# Designing a minibinder against a streptococcal DUF4352 protein

Our target is a DUF4352 domain-containing protein from Streptococcus.

Target sequence: MTGSSSLIGDVEYVVHSKELANRVGNEYFGEDANGQYVIVSITVKNNGKKVISLSDKFFKLVKGDVEYEADSGAGIHVKDDSGANLLYSELNPENTATGKVVFDVSPETANDPNLQLQVQTGFWGTEKAMIHLN

Starting binder sequence: DEAEAIAARGESLGHPEAAEDLRALFSLYMRVSRQARITPPEDGEQRAYYYRMREEIFRKMERILEAAEARQ

In silico complex, binder last:
């Protein structure tokens, strides 16, 4: 399946793609990766009854026992195909939002076939799930 | 205020690419500022995260404006 999904509590996550890049942004404004950027395209659906706030803090890359937090600074530069940015938006009940989350990892990690995305509910995340990226 | 002034200044420079970037960053700046305001005071680490990101966005806006103004 090109997309992998997980339901955590009342929030559903769908991963559409993993892309690799060495730079995000444009000529005047951008960031170069220290290693390699892994850019994950994600849709979030709020099946709950309350508005939720979206943040790249809800996502980590995981390779075995190693966790990688999102690169929020790089994420600021990355928009989906519609020009929207997922960061810091609010998502009403029954609505979906699509966007990208960016990680700066080694090229070996970026290409690791066992790389997974951990998703969690809320900022402190009492529930977590793993989604395979390959 | 300061972020709004930077975005407004960017619109006046005749640099469409810079103006677009500043407009997008100002939108993010406003969103993160709202998230900080609606985060309960007892969630101090979460509020600190939002303020840190607001500062980072502001500094990126400053860099874009400075680069656009320094053009040859």
């Amino acid at each position: 399946m090109t997309g992998s999904s997980s339901l955590i509590g009342d929030v559903e996550y769908v991963v559409h793609s993993k892309e690799l890049a060495n730079r995000v942004g444009n000529e005047y404004f951008g960031e170069d990766a220290n290693g390699q950027y892994v850019i994950v395209s994600i849709t979030v659906k709020n099946n709950g009854k309350k508005v939720i706030s979206l943040s790249d803090k809800f996502f980590k890359l995981v390779k075995g026992d190693v966790e990688y937090e999102a690169d929020s600074g790089a994420g600021i530069h990355v928009k989906d195909d519609s020009g929207a940015n997922l960061l810091y938006s609010e998502l009403n009940p029954e609505n979906t939002a699509t966007g990208k989350v960016v990680f700066d990892v080694s090229p070996e990690t970026a290409n690791d076939p066992n790389l997974q995305l951990q998703v969690q509910t809320g900022f402190w995340g009492t529930e977590k799930a793993m989604i395979h990226l390959n | 205020d300061e972020a709004e002034a930077i975005a407004a200044r960017g619109e006046s420079l005749g640099h469409p690419e810079a103006a677009e970037d500043l407009r997008a960053l100002f939108s993010l700046y406003m969103r993160v500022s709202r998230q900080a305001r609606i985060t309960p005071p007892e969630d101090g680490e979460q509020r600190a995260y939002y303020y840190r990101m607001r500062e980072e966005i502001f500094r990126k806006m400053e860099r874009i404006l400075e680069a656009a103004e320094a053009r040859q």

All the structures and binding outcomes here are computed, not measured.

## 1. H15N/L25Q/E45L

In silico, H15N/L25Q/E45L should leave affinity about where it is. In a binder loop, position 15 lets go of target Y28. On helix 2, position 25 trades packing against target F29 for a hydrogen bond to the backbone of I76. On helix 3, position 45 still meets target W124. Losses and gains may cancel, and the starting design remains our current lead.

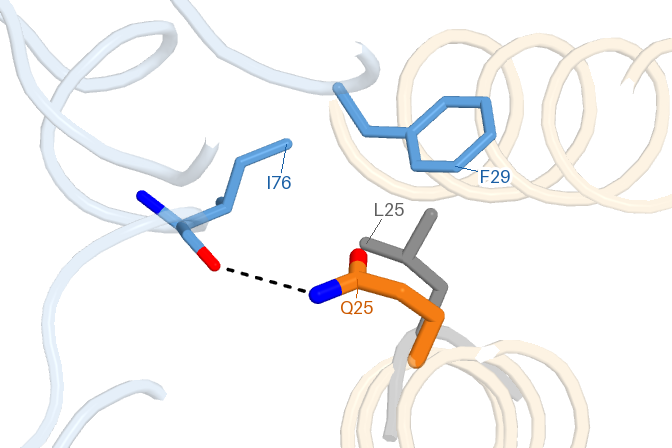
L25Q beside target F29 and I76, with the old side chain gray, the new one orange and target residues blue. Here and below, any dashes link polar atoms that lie close in one sampled model; some don't hold up in repeat predictions, and the text doesn't count them.

## 2. D21E

For D21E, predicted affinity falls far below the current lead's. The binder's aspartate, on helix 2, hydrogen-bonds to target N26 and rests against F29. With glutamate, no reliable pose emerges. The charge is the same, so we suspect that the extra methylene fits poorly.

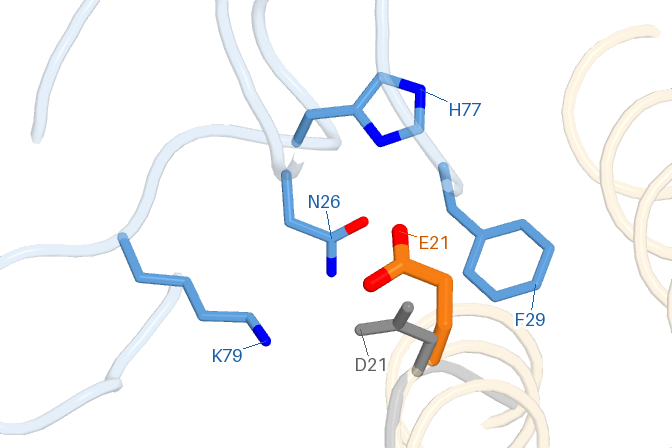
D21E with target N26, F29, H77 and K79.

## 3. L25Y/M53L

Mutant L25Y/M53L, modelled against the target, loses affinity. Binder position 25 leaves target F29 for I76 and H77, hydrogen-bonding to the latter, while position 53, on helix 3, keeps target S72 and Y88. Farther away, binder R34 and Q35 lose interactions with target E90, and binder Y49 stops packing against Y88. Those losses may explain the decline, though we cannot blame either substitution alone.

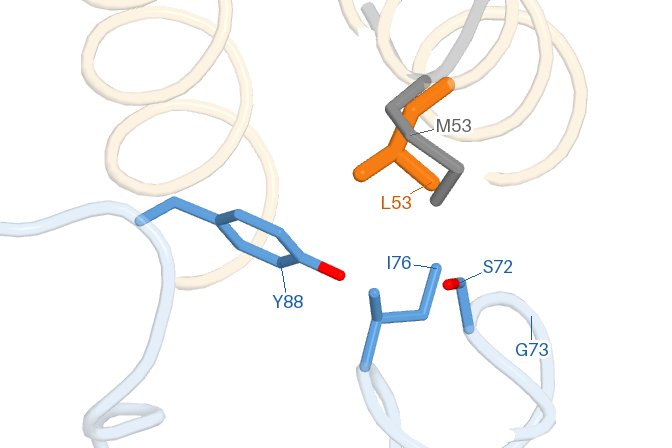
M53L with target S72, G73, I76 and Y88.

## 4. Q35N/I38L

The Q35N/I38L binder is predicted to grip far less tightly. On helix 2, Q35 hydrogen-bonds to target S53 and E90 and lies against Y88, whereas I38 only grazes S53 and E90. The mutant cannot be placed with confidence. Asparagine may be too short to bridge those partners, although both positions change at once.

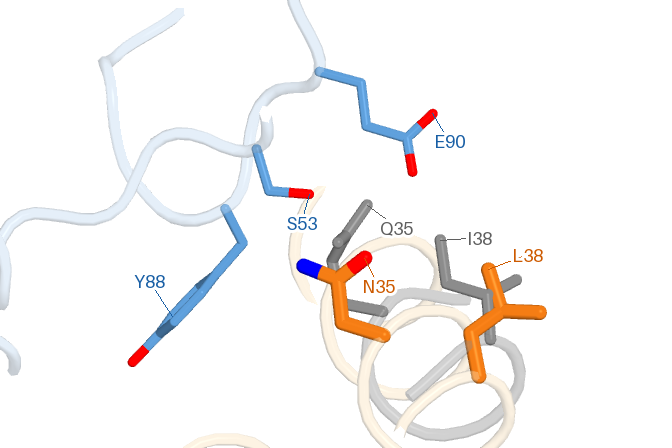
Q35N/I38L with target S53, Y88 and E90.

## 5. A24D

By computation, A24D should raise affinity. The alanine, on binder helix 2, hardly reaches target K79, but aspartate forms a salt bridge with it. Pairing that lysine with an opposite charge is the likely source of the gain, and this mutant becomes the current lead.

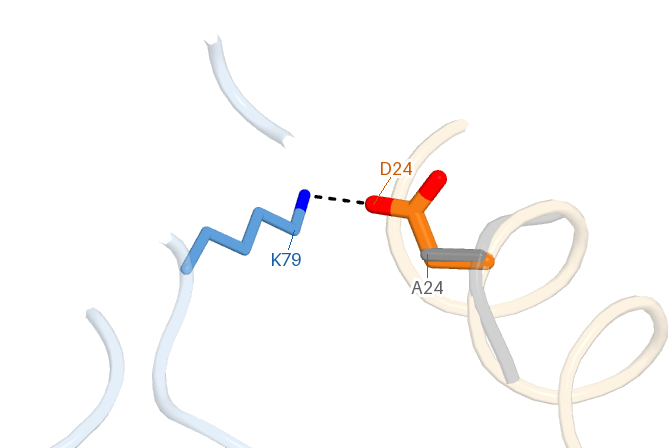
A24D with target K79.

## 6. R31T/D43M/Y50W

The prediction for R31T/D43M/Y50W is a steep decline from the current lead. Binder R31, on helix 2, hydrogen-bonds to the target backbone at N85 and L87 and lies along Y88 and S89. Binder Y50, on helix 3, also meets Y88, while loop residue D43 just brushes target W124. We get no trustworthy pose. Threonine probably lacks arginine's reach, but the bulky tryptophan could also be responsible.

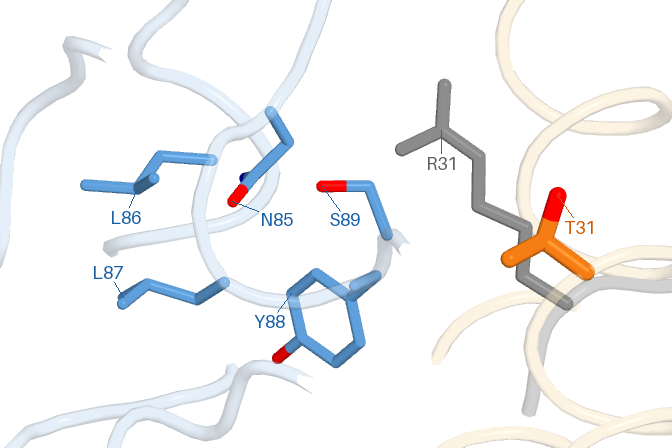
R31T with target N85, L86, L87, Y88 and S89.

## 7. R31I/I38V/Y49F

Mutant R31I/I38V/Y49F shows a large loss in computed affinity. We remove both the guanidinium that binds the target backbone and the hydroxyl of binder Y49, a helix 3 residue that hydrogen-bonds to target D56, S72 and Y88. Binder I38 has little contact to lose. Without a dependable pose, we can only suspect the missing polar groups.

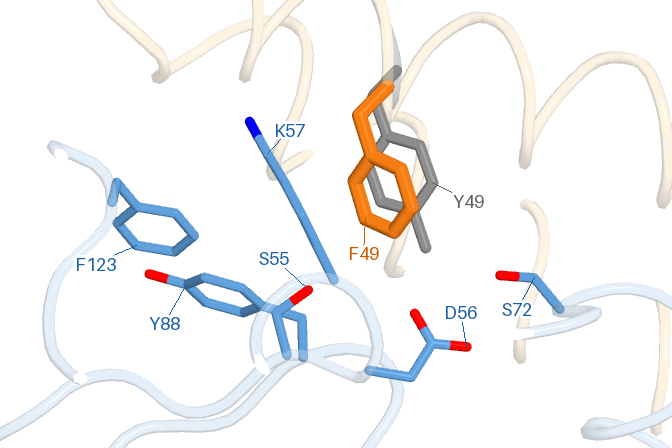
Y49F with target D56, K57, S72, Y88 and F123.

## 8. A67I

We expect the A67I form to hold on about as tightly as the current lead. The alanine, on binder helix 3, has no lasting contact. Isoleucine reaches target F29, and binder A18 now meets that ring too. The contacts don't explain why this brings no benefit, and the current lead stays.

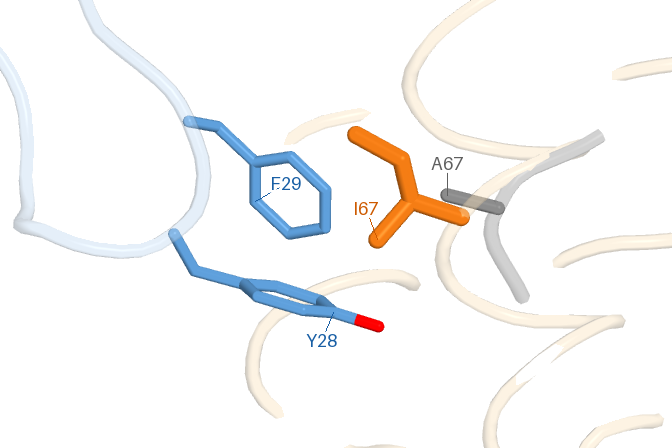
A67I with target Y28 and F29.

## 9. D21T/E56D/K60L/I64M

In silico, D21T/E56D/K60L/I64M should lower affinity sharply. Look at what we replace. Binder D21 hydrogen-bonds to target N26. On helix 3, E56 skims target G73, I64 touches target F29, and K60 contacts target F29, I76 and H77, with a hydrogen bond to H77 and a salt bridge to E31. The mutant's placement is uncertain, and we cannot separate the four effects.

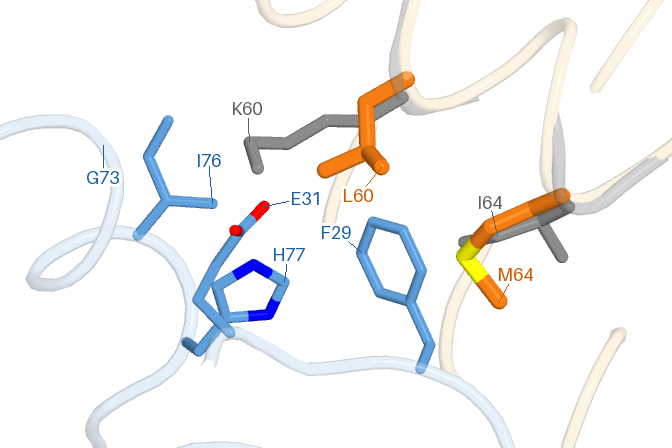
K60L/I64M laid onto the earlier design's pose, with target F29, E31, G73, I76 and H77.

## 10. Y49R

With Y49R, predicted affinity drops far below the current lead's. Besides making hydrogen bonds, the binder's tyrosine nestles against target K57, Y88 and F123. Arginine yields no convincing pose. It removes the ring and would bring positive charge near K57, either of which could hurt.

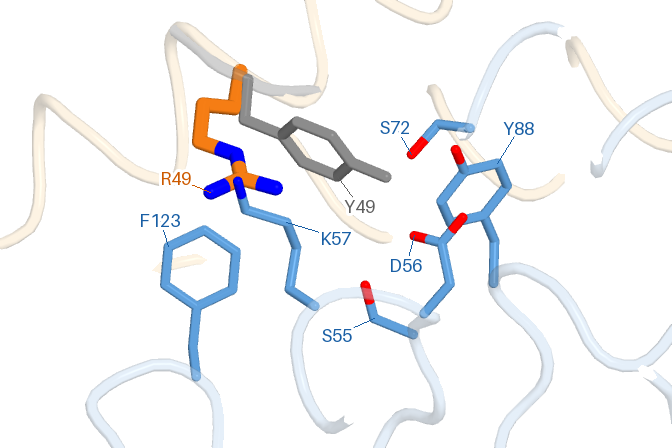
Y49R laid onto the earlier design's pose, with target D56, K57, Y88 and F123.

## 11. Y49V

Mutant Y49V, modelled against the target, suffers a large loss in affinity. Again we have no reliable pose. Valine is uncharged, so repulsion cannot explain both single substitutions. More likely, the site formed by target K57, Y88 and F123 favors a broad aromatic side chain.

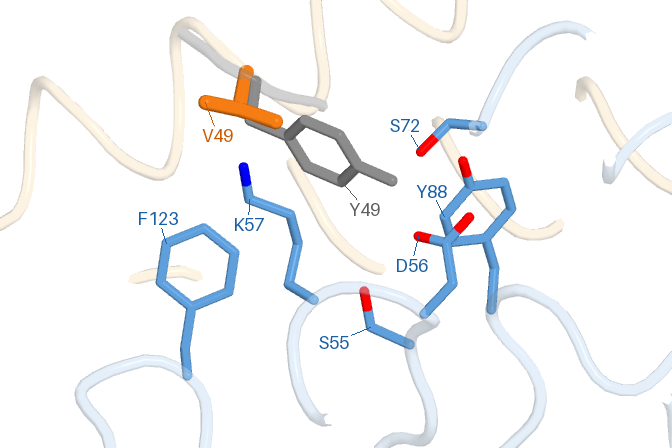
Y49V laid onto the earlier design's pose, with target D56, K57, Y88 and F123.

## 12. V32A/M53Q/E56L/A67I

The V32A/M53Q/E56L/A67I binder is predicted to grip more tightly. On helix 2, the smaller A32 still touches target Y88. Binder Q53 hydrogen-bonds to target S72 and Y88, where methionine only packed. Binder L56 covers target S72, G73 and I76, a surface glutamate scarcely reached, and I67 meets target F29.

Elsewhere, binder H15 and A18 pick up F29 and binder E20 pairs with target K79, while binder Y49 gives up S72 and Y88. Since A67I alone makes little difference, the new interactions at 53 and 56 are plausible contributors, though neither is isolated. We carry all four substitutions forward.

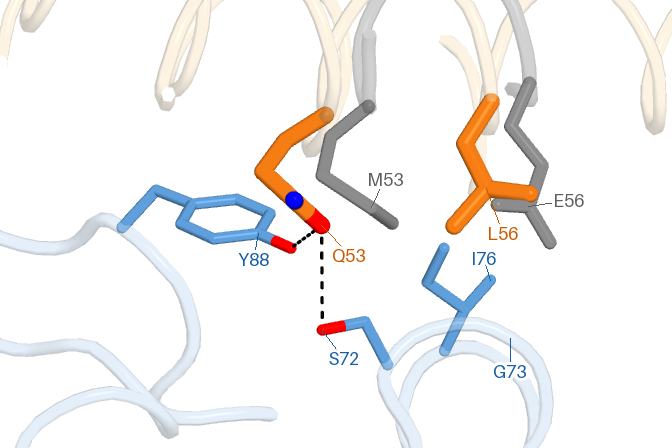
M53Q/E56L with target S72, G73, I76 and Y88.

## 13. I57V/I64T

By computation, I57V/I64T should raise affinity. Both side chains, on binder helix 3, get smaller. V57 keeps target I76 but leaves Y88, which binder L28 now touches, and T64 stays against target F29. Perhaps the trimming lets the helices settle more comfortably. The pair joins the current lead.

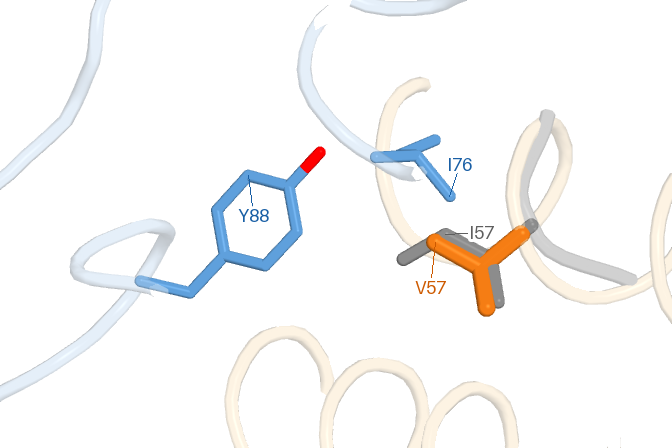
I57V with target I76 and Y88.

## 14. R71E

For R71E, the prediction is no real departure from the current lead. Near the end of binder helix 3, arginine leans on target Y28, which glutamate only grazes. The hydrogen bond from binder D21 to target N26 also disappears. Neither interaction seems decisive here, and we keep the current lead.

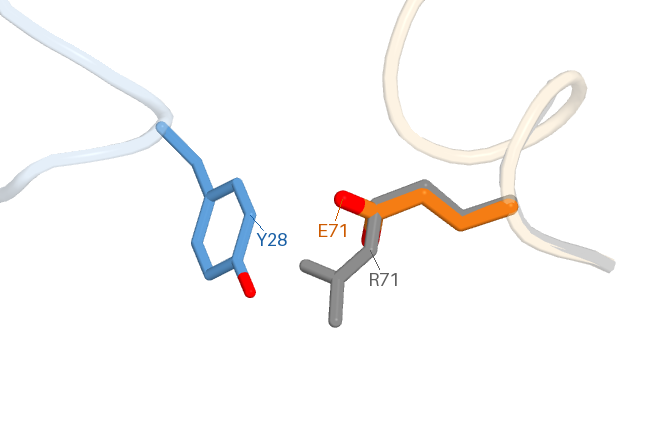
R71E with target Y28.

## 15. E45A

Mutant E45A shows essentially no change in computed affinity. Alanine touches target W124 as glutamate does, suggesting that the carboxylate adds little. Binder D21 again loses its bond to target N26 without apparent cost. We leave this substitution behind.

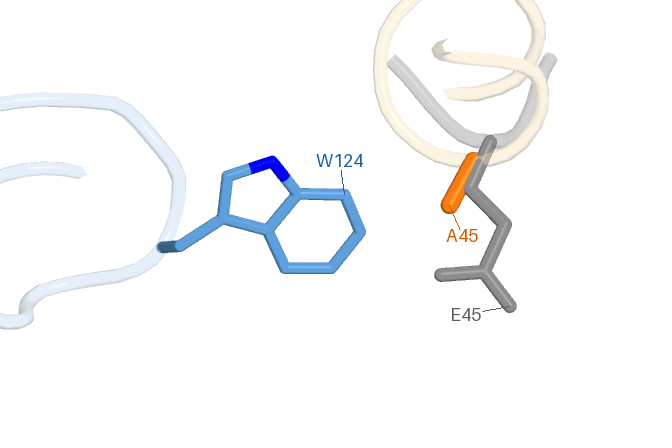
E45A with target W124.

## 16. E17V/L25M/R71L

We expect the E17V/L25M/R71L form to hold the target more tightly. On binder helix 2, position 17 exchanges a hydrogen bond to target N26 for packing against F29, and M25 settles onto target I76, which leucine only brushed. Binder L71 retains target Y28. Better nonpolar coverage may be the common thread, and all three enter the current lead together.

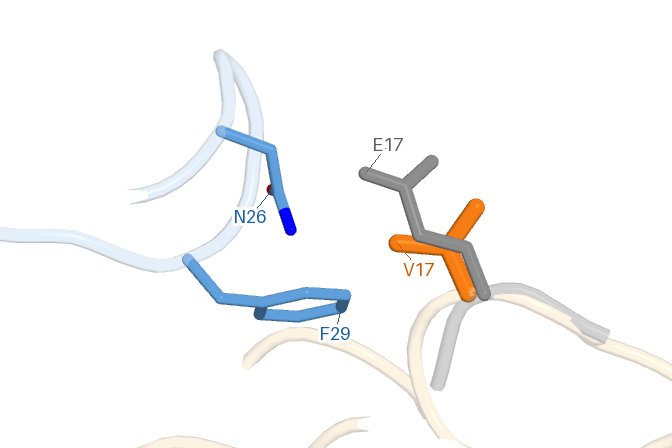
E17V with target N26 and F29.

## 17. K60T

In silico, K60T should improve affinity. The binder's lysine has a salt bridge to target E31 and hydrogen bonds to H77 and the G73 backbone. Threonine keeps only the packing against target I76, while binder V17 gains target Y28. The contacts alone don't explain this; perhaps desolvating and immobilizing a lysine costs more than its bonds repay. We carry K60T forward.

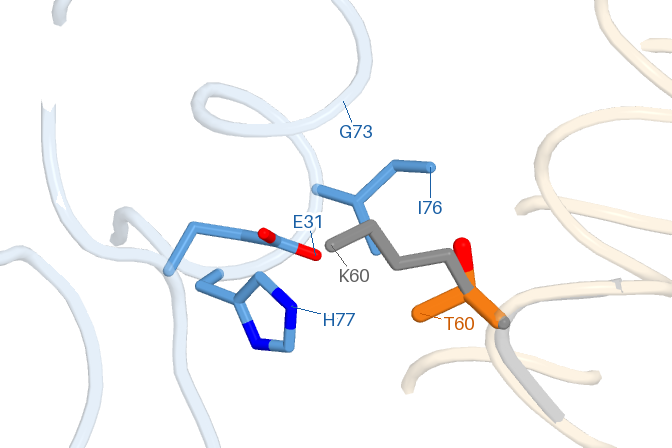
K60T with target E31, G73, I76 and H77.

## 18. D21N/A68H

The prediction for D21N/A68H is a decline from the current lead. Binder position 21 loses its hydrogen bond to target N26 and nearly all contact with F29. On helix 3, H68 touches F29 as alanine does, and elsewhere binder V17 loses target Y28. Packing around these two rings seems disturbed, and either substitution could be the cause.

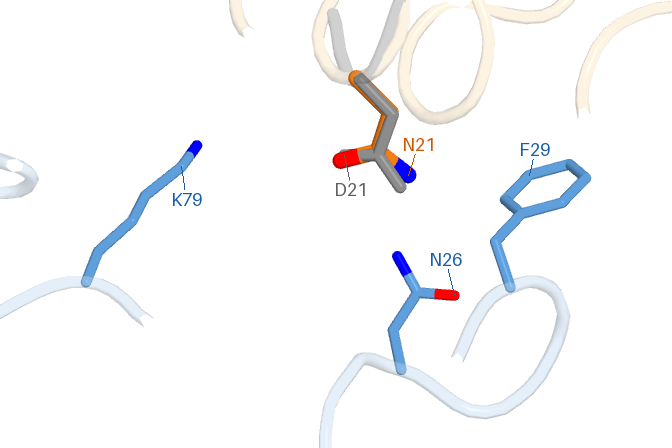
D21N with target N26, F29 and K79.

## 19. V17I/D21N

Mutant V17I/D21N, modelled against the target, has about the same affinity as the current lead. Both binder residues keep target F29, though 17 loses Y28 and 21 loses its bond to N26. So asparagine can be tolerated, which casts suspicion on A68H in the previous mutant, unless V17I compensates here. We adopt neither substitution.

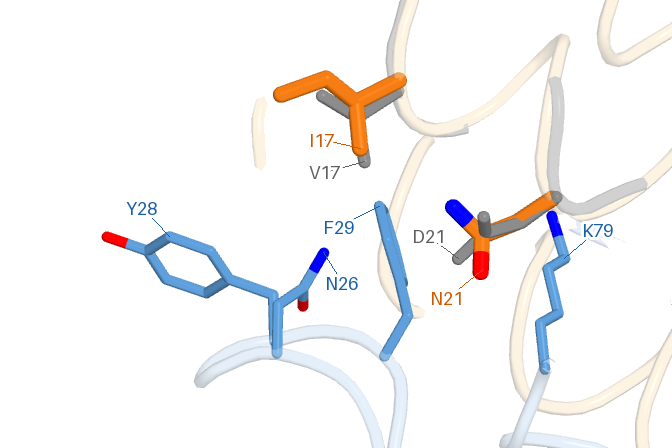
V17I/D21N with target N26, Y28, F29 and K79.

## What this target wants from a binder

Our best design is mutant 17, predicted to bind far better than the start. It carries E17V/A24D/L25M/V32A/M53Q/E56L/I57V/K60T/I64T/A67I/R71L.

Final sequence: DEAEAIAARGESLGHPVAAEDLRDMFSLYMRASRQARITPPEDGEQRAYYYRQRELVFRTMERTLEIAEALQ

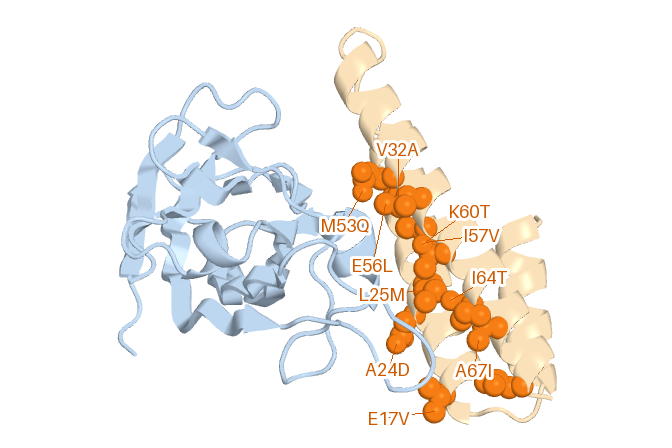
The final complex, with the target pale blue, the binder pale orange and side chains that differ from the start as orange spheres.

Around target Y88, the predictions favor long polar side chains and aromatic rings on the binder. R31 binds the target backbone, Q35 bridges target S53 and E90, and Q53 bonds to target S72 and Y88. Binder Y50 rests on Y88, and Y49 on target K57 and F123. Separately, an aspartate at binder position 24 pairs with target K79.

Over target I76, the predictions favor uncharged packing from binder M25, L28, L56, V57 and T60, with threonine preferred to lysine at 60. Around target Y28 and F29, they favor small or aliphatic binder residues: V17, T64, I67, A68 and L71. Many of these arrive in groups, so their individual worth is uncertain. Position 45 appears tolerant.

Finally, the predictions argue against lengthening binder D21 to glutamate or replacing Y49 with arginine or valine. More tentatively, since these come with other substitutions, they disfavor shortening R31 or Q35 and placing rings at 25 or 68.